# Nanobody side chains at the surface of glycerol-3-phosphate cytidylyltransferase

The target was bacterial glycerol-3-phosphate cytidylyltransferase.

Target sequence: MKTIITYGTFDLFHFGHVRLLARLSEMCDQLIVGVSTDEFNAMKGKAAFFSYEQRSEIIAACKYVSKVIPEQNWQQKSTDIEKFDVDVFAIGDDWEGQFDHLKSQCDVLYLTRTDDISTTEIKNNLAVPA

Starting nanobody, numbered sequentially rather than by an antibody scheme: QVQLQESGGGLVQPGGSLRLSCAASGFTVDDYDMSWVRQAPGEGREWVSFIAGPDDPAYYADSVKGRFTIARDNVKNTLYLLMDSLKSDDTAVYYCAKTDMLEDDSPRRYWGQGTQVTVSS

Backbone model:
Amino acid sequence: MKTIITYGTFDLFHFGHVRLLARLSEMCDQLIVGVSTDEFNAMKGKAAFFSYEQRSEIIAACKYVSKVIPEQNWQQKSTDIEKFDVDVFAIGDDWEGQFDHLKSQCDVLYLTRTDDISTTEIKNNLAVPA
Amino acid sequence: QVQLQESGGGLVQPGGSLRLSCAASGFTVDDYDMSWVRQAPGEGREWVSFIAGPDDPAYYADSVKGRFTIARDNVKNTLYLLMDSLKSDDTAVYYCAKTDMLEDDSPRRYWGQGTQVTVSS
């Protein structure tokens, strides 16, 4: 059984998120998604539009996702890889290099993002007055 | 305005020690994801160490574990990299970096100018 794990906030879930999860699911038997808690996002200096409960519910409903876990801290990635016997840790390629320390535990995959959509752009477009 | 200024690099023999400093302004080093990243000639960047917040433990690349230590001094608002047991493979330009996480989880990074470390016999 091949297991992939990926992490993110997944706020304002959109087709770019769907395409990412679909790509990962084609490469594994089990796709685990860590969703950032509101507390962890606050420690990172960010706030999501939807609460952790809402974001995790949305991700759990996505057909490509096998399991949702909370992402609560920076150290968790290494522990989760061991706990779930993860074969591949996947993350956006704009982080390239920063998670190479995980290569001692599993394969590290840096993925291209979908160019036409981001949560930041959605929020900015919705905030524009008429 | 975020500014980062590295210092403390130089020429050292194998087995030697150095302390790199990164003086920061425009933010408090204890509150943010702070990293040391090195780049040898003709090679890609290697993330040597980072620390994300006051209660979080430090991370180290396998290549430097047990030899390098990242530290912060909030009074001087300075990030340090204490390097012991230096090897020729540690020769690189060392950069200090501050990373902001954007809403879509992408990073926005601010870099210093770098300081050269040369380990030669």
């Amino acid at each position: 059984m091949k297991t992939i794990i990926t992490y993110g906030t997944f706020d304002l879930f959109h087709f770019g998120h769907v395409r990412l999860l679909a790509r990962l699911s084609e490469m594994c038997d089990q796709l685990i998604v860590g969703v950032s808690t509101d507390e962890f996002n606050a420690m990172k200096g960010k706030a999501a539009f939807f609460s952790y409960e809402q974001r995790s519910e949305i991700i759990a409903a996505c057909k490509y996702v096998s399991k949702v876990i909370p992402e609560q801290n920076w150290q968790q990635k290494s522990t989760d890889i061991e706990k779930f016997d993860v074969d591949v840790f996947a993350i956006g390629d704009d982080w390239e290099g920063q998670f190479d320390h995980l290569k001692s535990q599993c394969d590290v995959l840096y993925l291209t993002r979908t160019d036409d959509i981001s949560t930041t752009e959605i929020k900015n477009n919705l905030a524009v007055p008429a | 305005q975020v500014q980062l200024q590295e210092s403390g690099g130089g020429l050292v023999q194998p087995g030697g020690s150095l302390r790199l400093s990164c003086a920061a302004s425009g933010f408090t080093v204890d509150d943010y994801d702070m990293s040391w990243v090195r780049q040898a000639p003709g090679e890609g960047r290697e993330w040597v160490s980072f620390i994300a917040g006051p209660d979080d433990p430090a991370y180290y690349a396998d290549s430097v574990k047990g030899r390098f230590t990242i530290a912060r001094d909030n009074v001087k608002n300075t990030l340090y990299l204490l390097m012991d047991s230096l090897k020729s493979d540690d020769t690189a330009v060392y950069y200090c970096a501050k990373t902001d996480m954007l809403e879509d989880d992408s990073p926005r990074r601010y870099w210093g100018q770098g300081t050269q470390v040369t380990v030669s016999s």

All structures and binding effects described here were predicted by computation, and none was measured in an experiment.

## CDR2 against target Trp74 and His101

The first mutant changed binder Tyr59 to Leu, removing a ring that rested against target His101. It ranked far lower than the starting design, which remained the incumbent, the best design so far. No reliable binding pose was predicted. Leucine is hydrophobic but lacks tyrosine's reach, flat face and hydroxyl, so a greasy side chain alone was probably not enough.

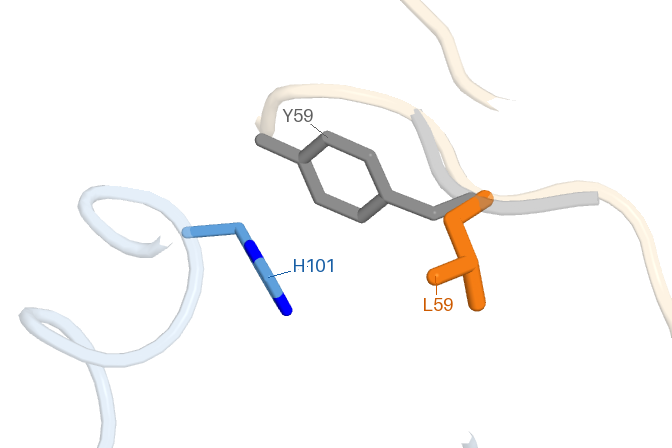
Tyr59 to Leu, overlaid on the earlier pose beside target His101, with the old side chain gray, the new one orange and target residues blue. Here and below, any dashes link polar atoms that lie close in one sampled model; the text counts only contacts that most of the models share.

Binder Phe50 lay against target Trp74, Gln98 and His101. Changing Phe50 to Ser gave a mutant that ranked far below the incumbent. Its placement on the target was uncertain, plausibly because a small polar side chain could not fill the space between those residues.

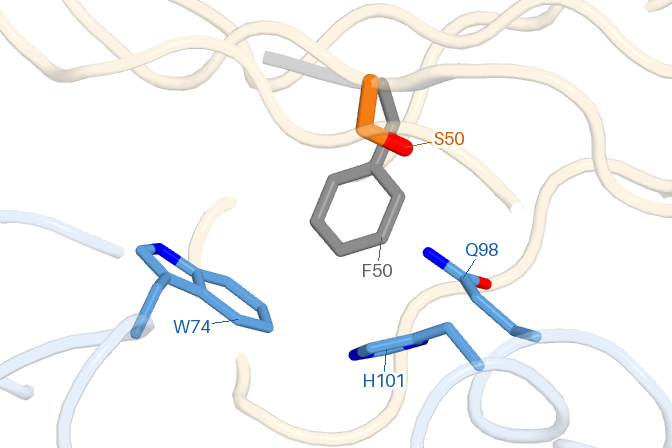
Phe50 to Ser, overlaid on the earlier pose, with target Trp74, Gln98 and His101.

The replacement of Ala52 to Pro altered a binder residue that touched target Trp74. This mutant ranked far higher and became the incumbent. Proline touched the same tryptophan, so no new partner explained the gain. Its ring may have fitted the indole more closely, or its restricted backbone may have steadied CDR2.

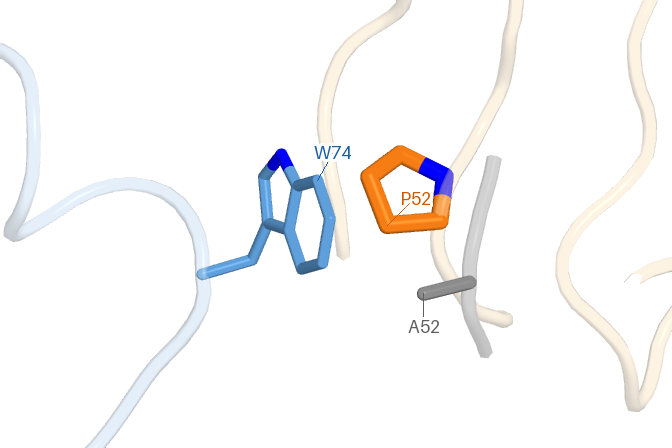
Ala52 to Pro beside target Trp74.

## Charged contacts in CDR3 and rings in CDR2

With Pro52 carried forward, the next mutant changed binder Glu103 to Asn. The glutamate had formed a salt bridge with target Lys123, while its backbone hydrogen-bonded to target Lys46. The mutant ranked far lower, and no dependable pose emerged. Asparagine could in principle keep a backbone bond, so the likelier loss was the charge and reach needed to pair with Lys123.

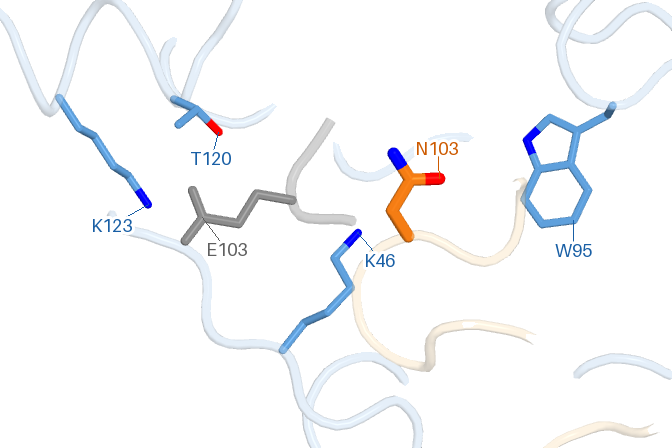
Glu103 to Asn, overlaid on the earlier pose, with target Lys46, Trp95, Thr120 and Lys123.

Changing binder Phe50 to His put a different ring at the position that met target Trp74, Gln98 and His101. The result ranked lower than the incumbent. Histidine only grazed Gln98. Taken with the serine mutant, this suggested that the site favored a large, nonpolar ring.

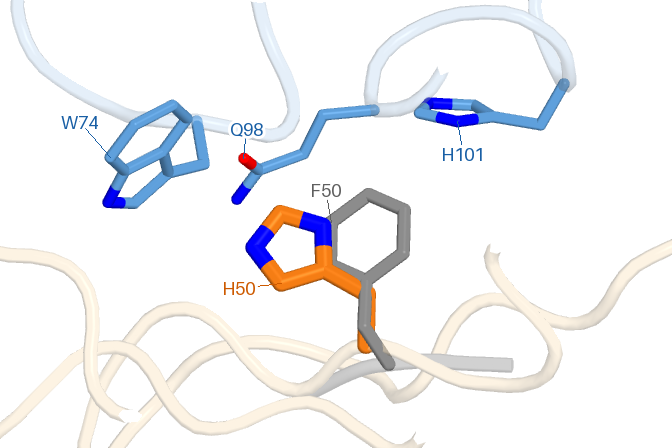
Phe50 to His among target Trp74, Gln98 and His101.

Binder Asp105 sat against target Gly8 and Thr9, hydrogen-bonded to the backbone and side chain of Thr9, and formed a salt bridge with target Lys46. Its own backbone bonded to target Trp95. The replacement of Asp105 to Asn ranked far lower, leaving the predicted complex uncertain. Because asparagine has nearly the same shape, the network probably depended on the negative charge and on having both oxygens available to accept hydrogen bonds.

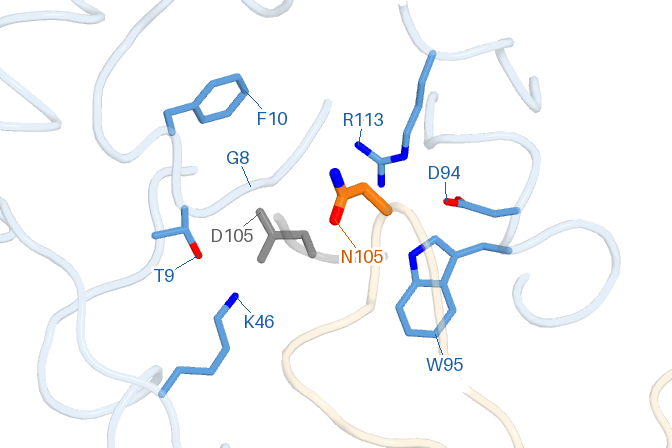
Asp105 to Asn, overlaid on the earlier pose, with target residues including Gly8, Thr9, Lys46 and Trp95.

In the incumbent, binder Tyr59 touched target Trp74 as well as His101. A mutant changing Tyr59 to His ranked far lower and could not be placed reliably. Neither leucine nor a smaller aromatic ring had substituted for tyrosine, suggesting that its full length, perhaps including the hydroxyl, mattered.

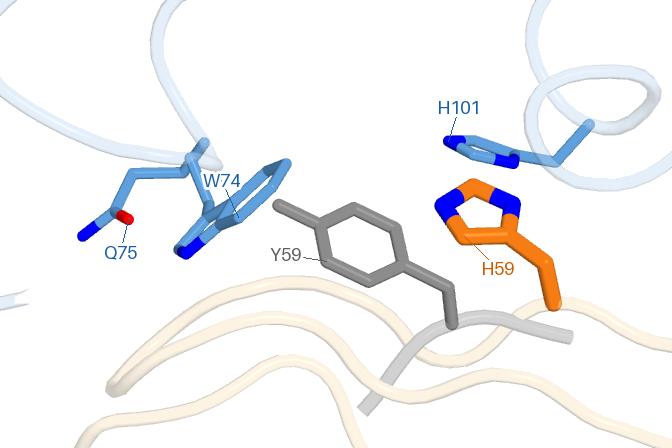
Tyr59 to His near target Trp74, Gln75 and His101.

Next, binder Pro52 to Gly removed the side chain that leaned on target Trp74. The mutant ranked far below the incumbent. Glycine hardly reached the tryptophan, and new hydrogen bonds from binder Tyr59 to the backbones of target Trp74 and Gln75 did not compensate. Proline's advantage over both alanine and glycine was consistent with a need for nonpolar contact, loop stiffness or both.

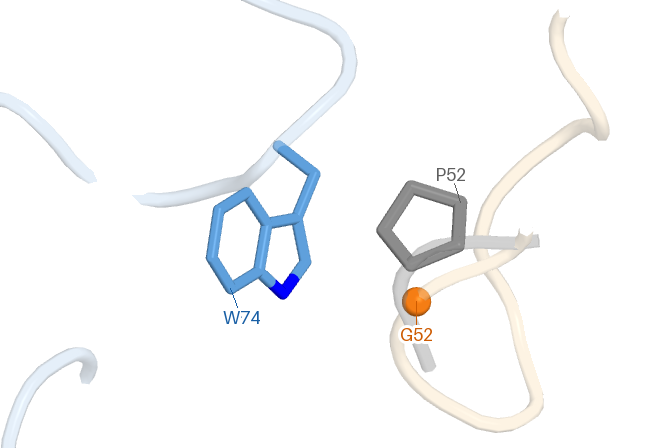
Pro52 to Gly beside target Trp74.

## Around target Trp95 and Gln98

Binder Arg109 hydrogen-bonded to the backbone of target Asp94 and to target Gln98. With Arg109 changed to Ile, the design ranked far lower and had no trustworthy pose. Isoleucine's shorter side chain cannot donate hydrogen bonds, so both links to this stretch of the target were presumably lost.

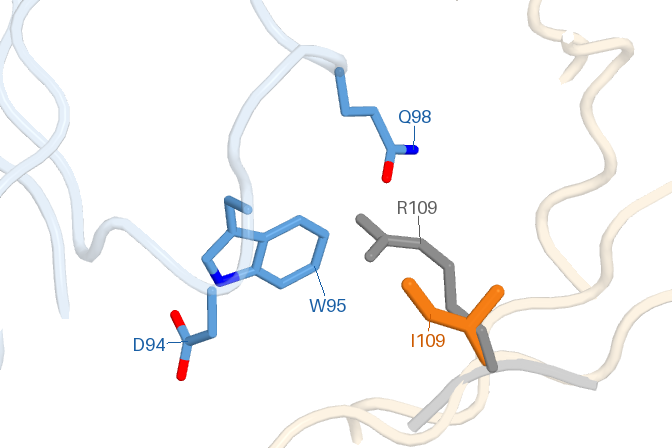
Arg109 to Ile, overlaid on the earlier pose, with target Asp94, Trp95 and Gln98.

Another mutant changed binder Thr99 to Ile, at a position in contact with target Trp95. It ranked far lower than the incumbent. With no convincing pose to inspect, the cause remained unclear. Isoleucine keeps threonine's branching but exchanges the hydroxyl for an ethyl group, which may have crowded the site.

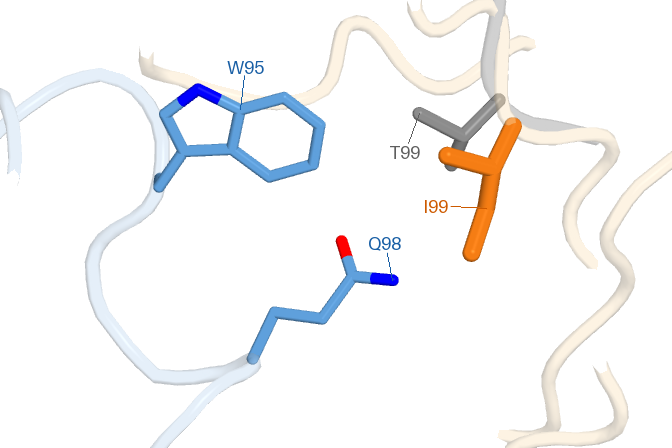
Thr99 to Ile, overlaid on the earlier pose, with target Trp95 and Gln98.

In CDR1, binder Asp33 made a hydrogen bond to target Gln98. The replacement of Asp33 to Met ranked higher, giving a new incumbent with both Met33 and Pro52. Methionine gave up that bond and settled against target Trp74 and Trp95, where a flexible, nonpolar chain probably suited the indole rings better than a carboxylate had.

Other contacts shifted too. Binder Trp47 gained a hydrogen bond to the backbone of target Glu96, and binder Asp105 gained a salt bridge with target Lys44. Packing was lost between binder Met101 and target Lys46, and between binder Asp105 and target Thr9.

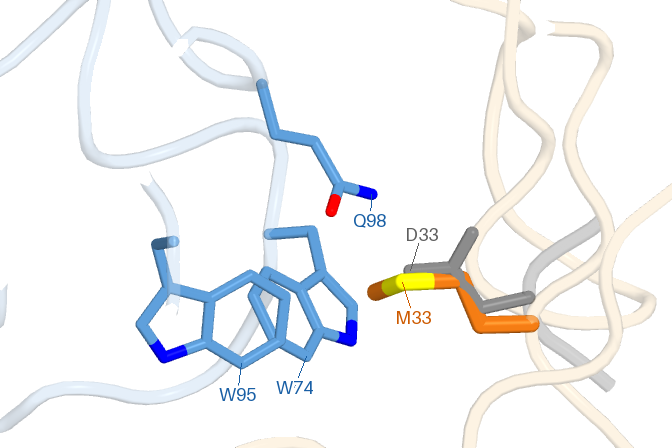
Asp33 to Met with target Trp74, Trp95 and Gln98.

## The middle of CDR3

Binder Ser106 made only glancing contact with target Asp94, Trp95 and Arg113. Changing Ser106 to Ala left the ranking about level, and the incumbent was kept. Alanine brushed the same residues, suggesting that the serine hydroxyl contributed little.

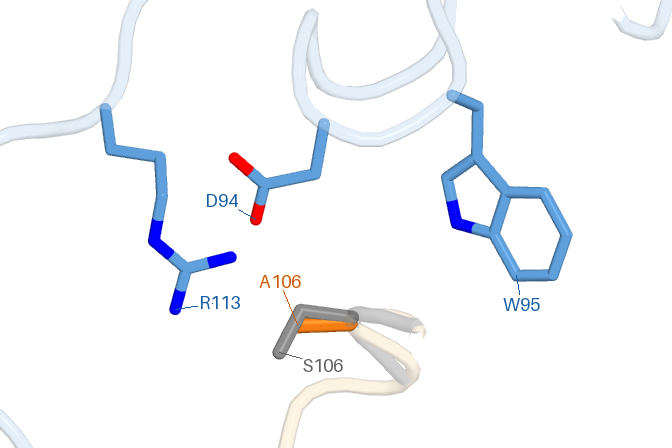
Ser106 to Ala near target Asp94, Trp95 and Arg113.

The replacement of Asp104 to Tyr affected a binder residue whose backbone hydrogen-bonded to target Arg113. This mutant ranked far lower. In a shifted pose, the tyrosine lay against target Tyr7, Gly8, Glu71, Trp74, Ile91 and Trp95. It hydrogen-bonded to target Glu71 and Lys77 and, through its backbone, to Trp95.

Binder Phe50 gained contact with target Trp74, as did binder Leu102 with target Lys46. However, Phe50 left target His101, binder Glu103 lost its backbone bond to Lys46, and binder Asp105 lost a hydrogen bond to target Thr9. Accommodating the large ring apparently cost interactions worth more than those it added.

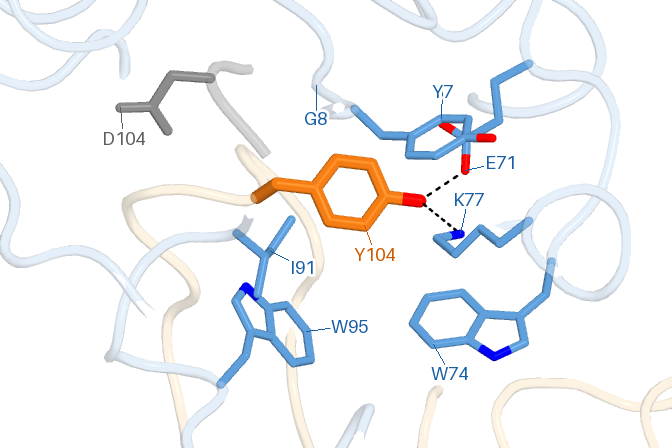
Asp104 to Tyr, with the old binder overlaid on the new pose, among target Tyr7, Gly8, Glu71, Trp74, Lys77, Ile91 and Trp95.

Binder Ser106 to Thr added a methyl group to the residue that skimmed target Asp94, Trp95 and Arg113. The mutant ranked about the same as the incumbent, so serine stayed. Threonine made fuller contact with Asp94 to no evident benefit. As with alanine, the position seemed tolerant of small changes.

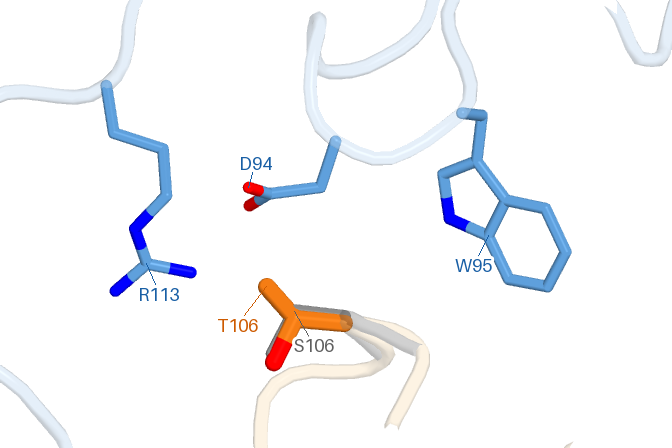
Ser106 to Thr near target Asp94, Trp95 and Arg113.

Binder Met101 nestled against target Lys44, Trp74 and Trp95. A mutant changing Met101 to Ile ranked higher and took over as the incumbent. Isoleucine touched the same residues, so the contacts alone did not explain the improvement. Its branched, less flexible side chain may have fitted more snugly or given up less freedom on binding.

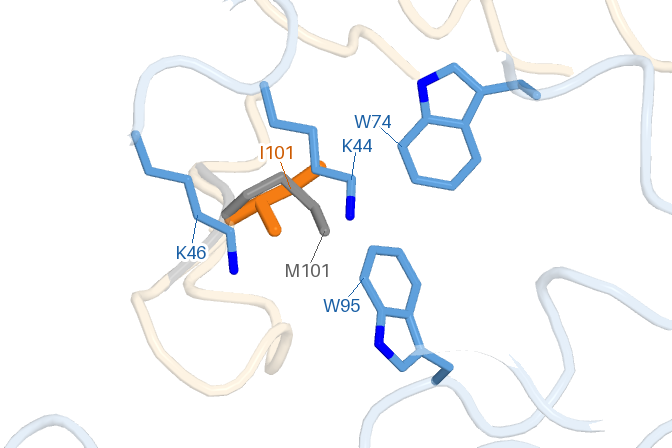
Met101 to Ile with target Lys44, Lys46, Trp74 and Trp95.

## The whole interface

The best design overall combined Ala52 to Pro, Asp33 to Met and Met101 to Ile. It ranked far higher than the start, and its interface was predicted with confidence.

Its sequence: QVQLQESGGGLVQPGGSLRLSCAASGFTVDDYMMSWVRQAPGEGREWVSFIPGPDDPAYYADSVKGRFTIARDNVKNTLYLLMDSLKSDDTAVYYCAKTDILEDDSPRRYWGQGTQVTVSS

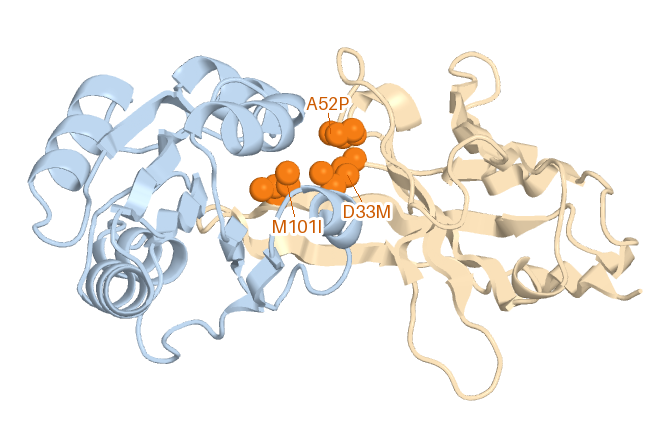
The whole final complex, with the target pale blue, the binder pale orange and the side chains that differ from the start as orange spheres.

The predictions favored well-fitted nonpolar side chains around the target's tryptophans, with binder Pro52 on Trp74 and binder Met33 and Ile101 on both Trp74 and Trp95. Beside target His101, they favored the large aromatic rings of binder Phe50 and Tyr59. Binder Trp47, Pro57, Leu102 and Pro107 also made contacts but were not varied.

The polar contacts called for charge and reach. The predictions favored binder Glu103 for target Lys123, binder Asp105 for target Thr9, Lys44 and Lys46, and binder Arg109 as a long hydrogen-bond donor to target Gln98 and the Asp94 backbone. Binder position 106 accepted serine, alanine or threonine about equally.

The binder changes to avoid, on these predictions, were shrinking the aromatics at 50 and 59, placing glycine at 52, neutralizing 103, 105 or 109, and adding bulk with isoleucine at 99 or tyrosine at 104. Nonpolar replacements were favored where they suited the target's tryptophans and left the surrounding polar network in place.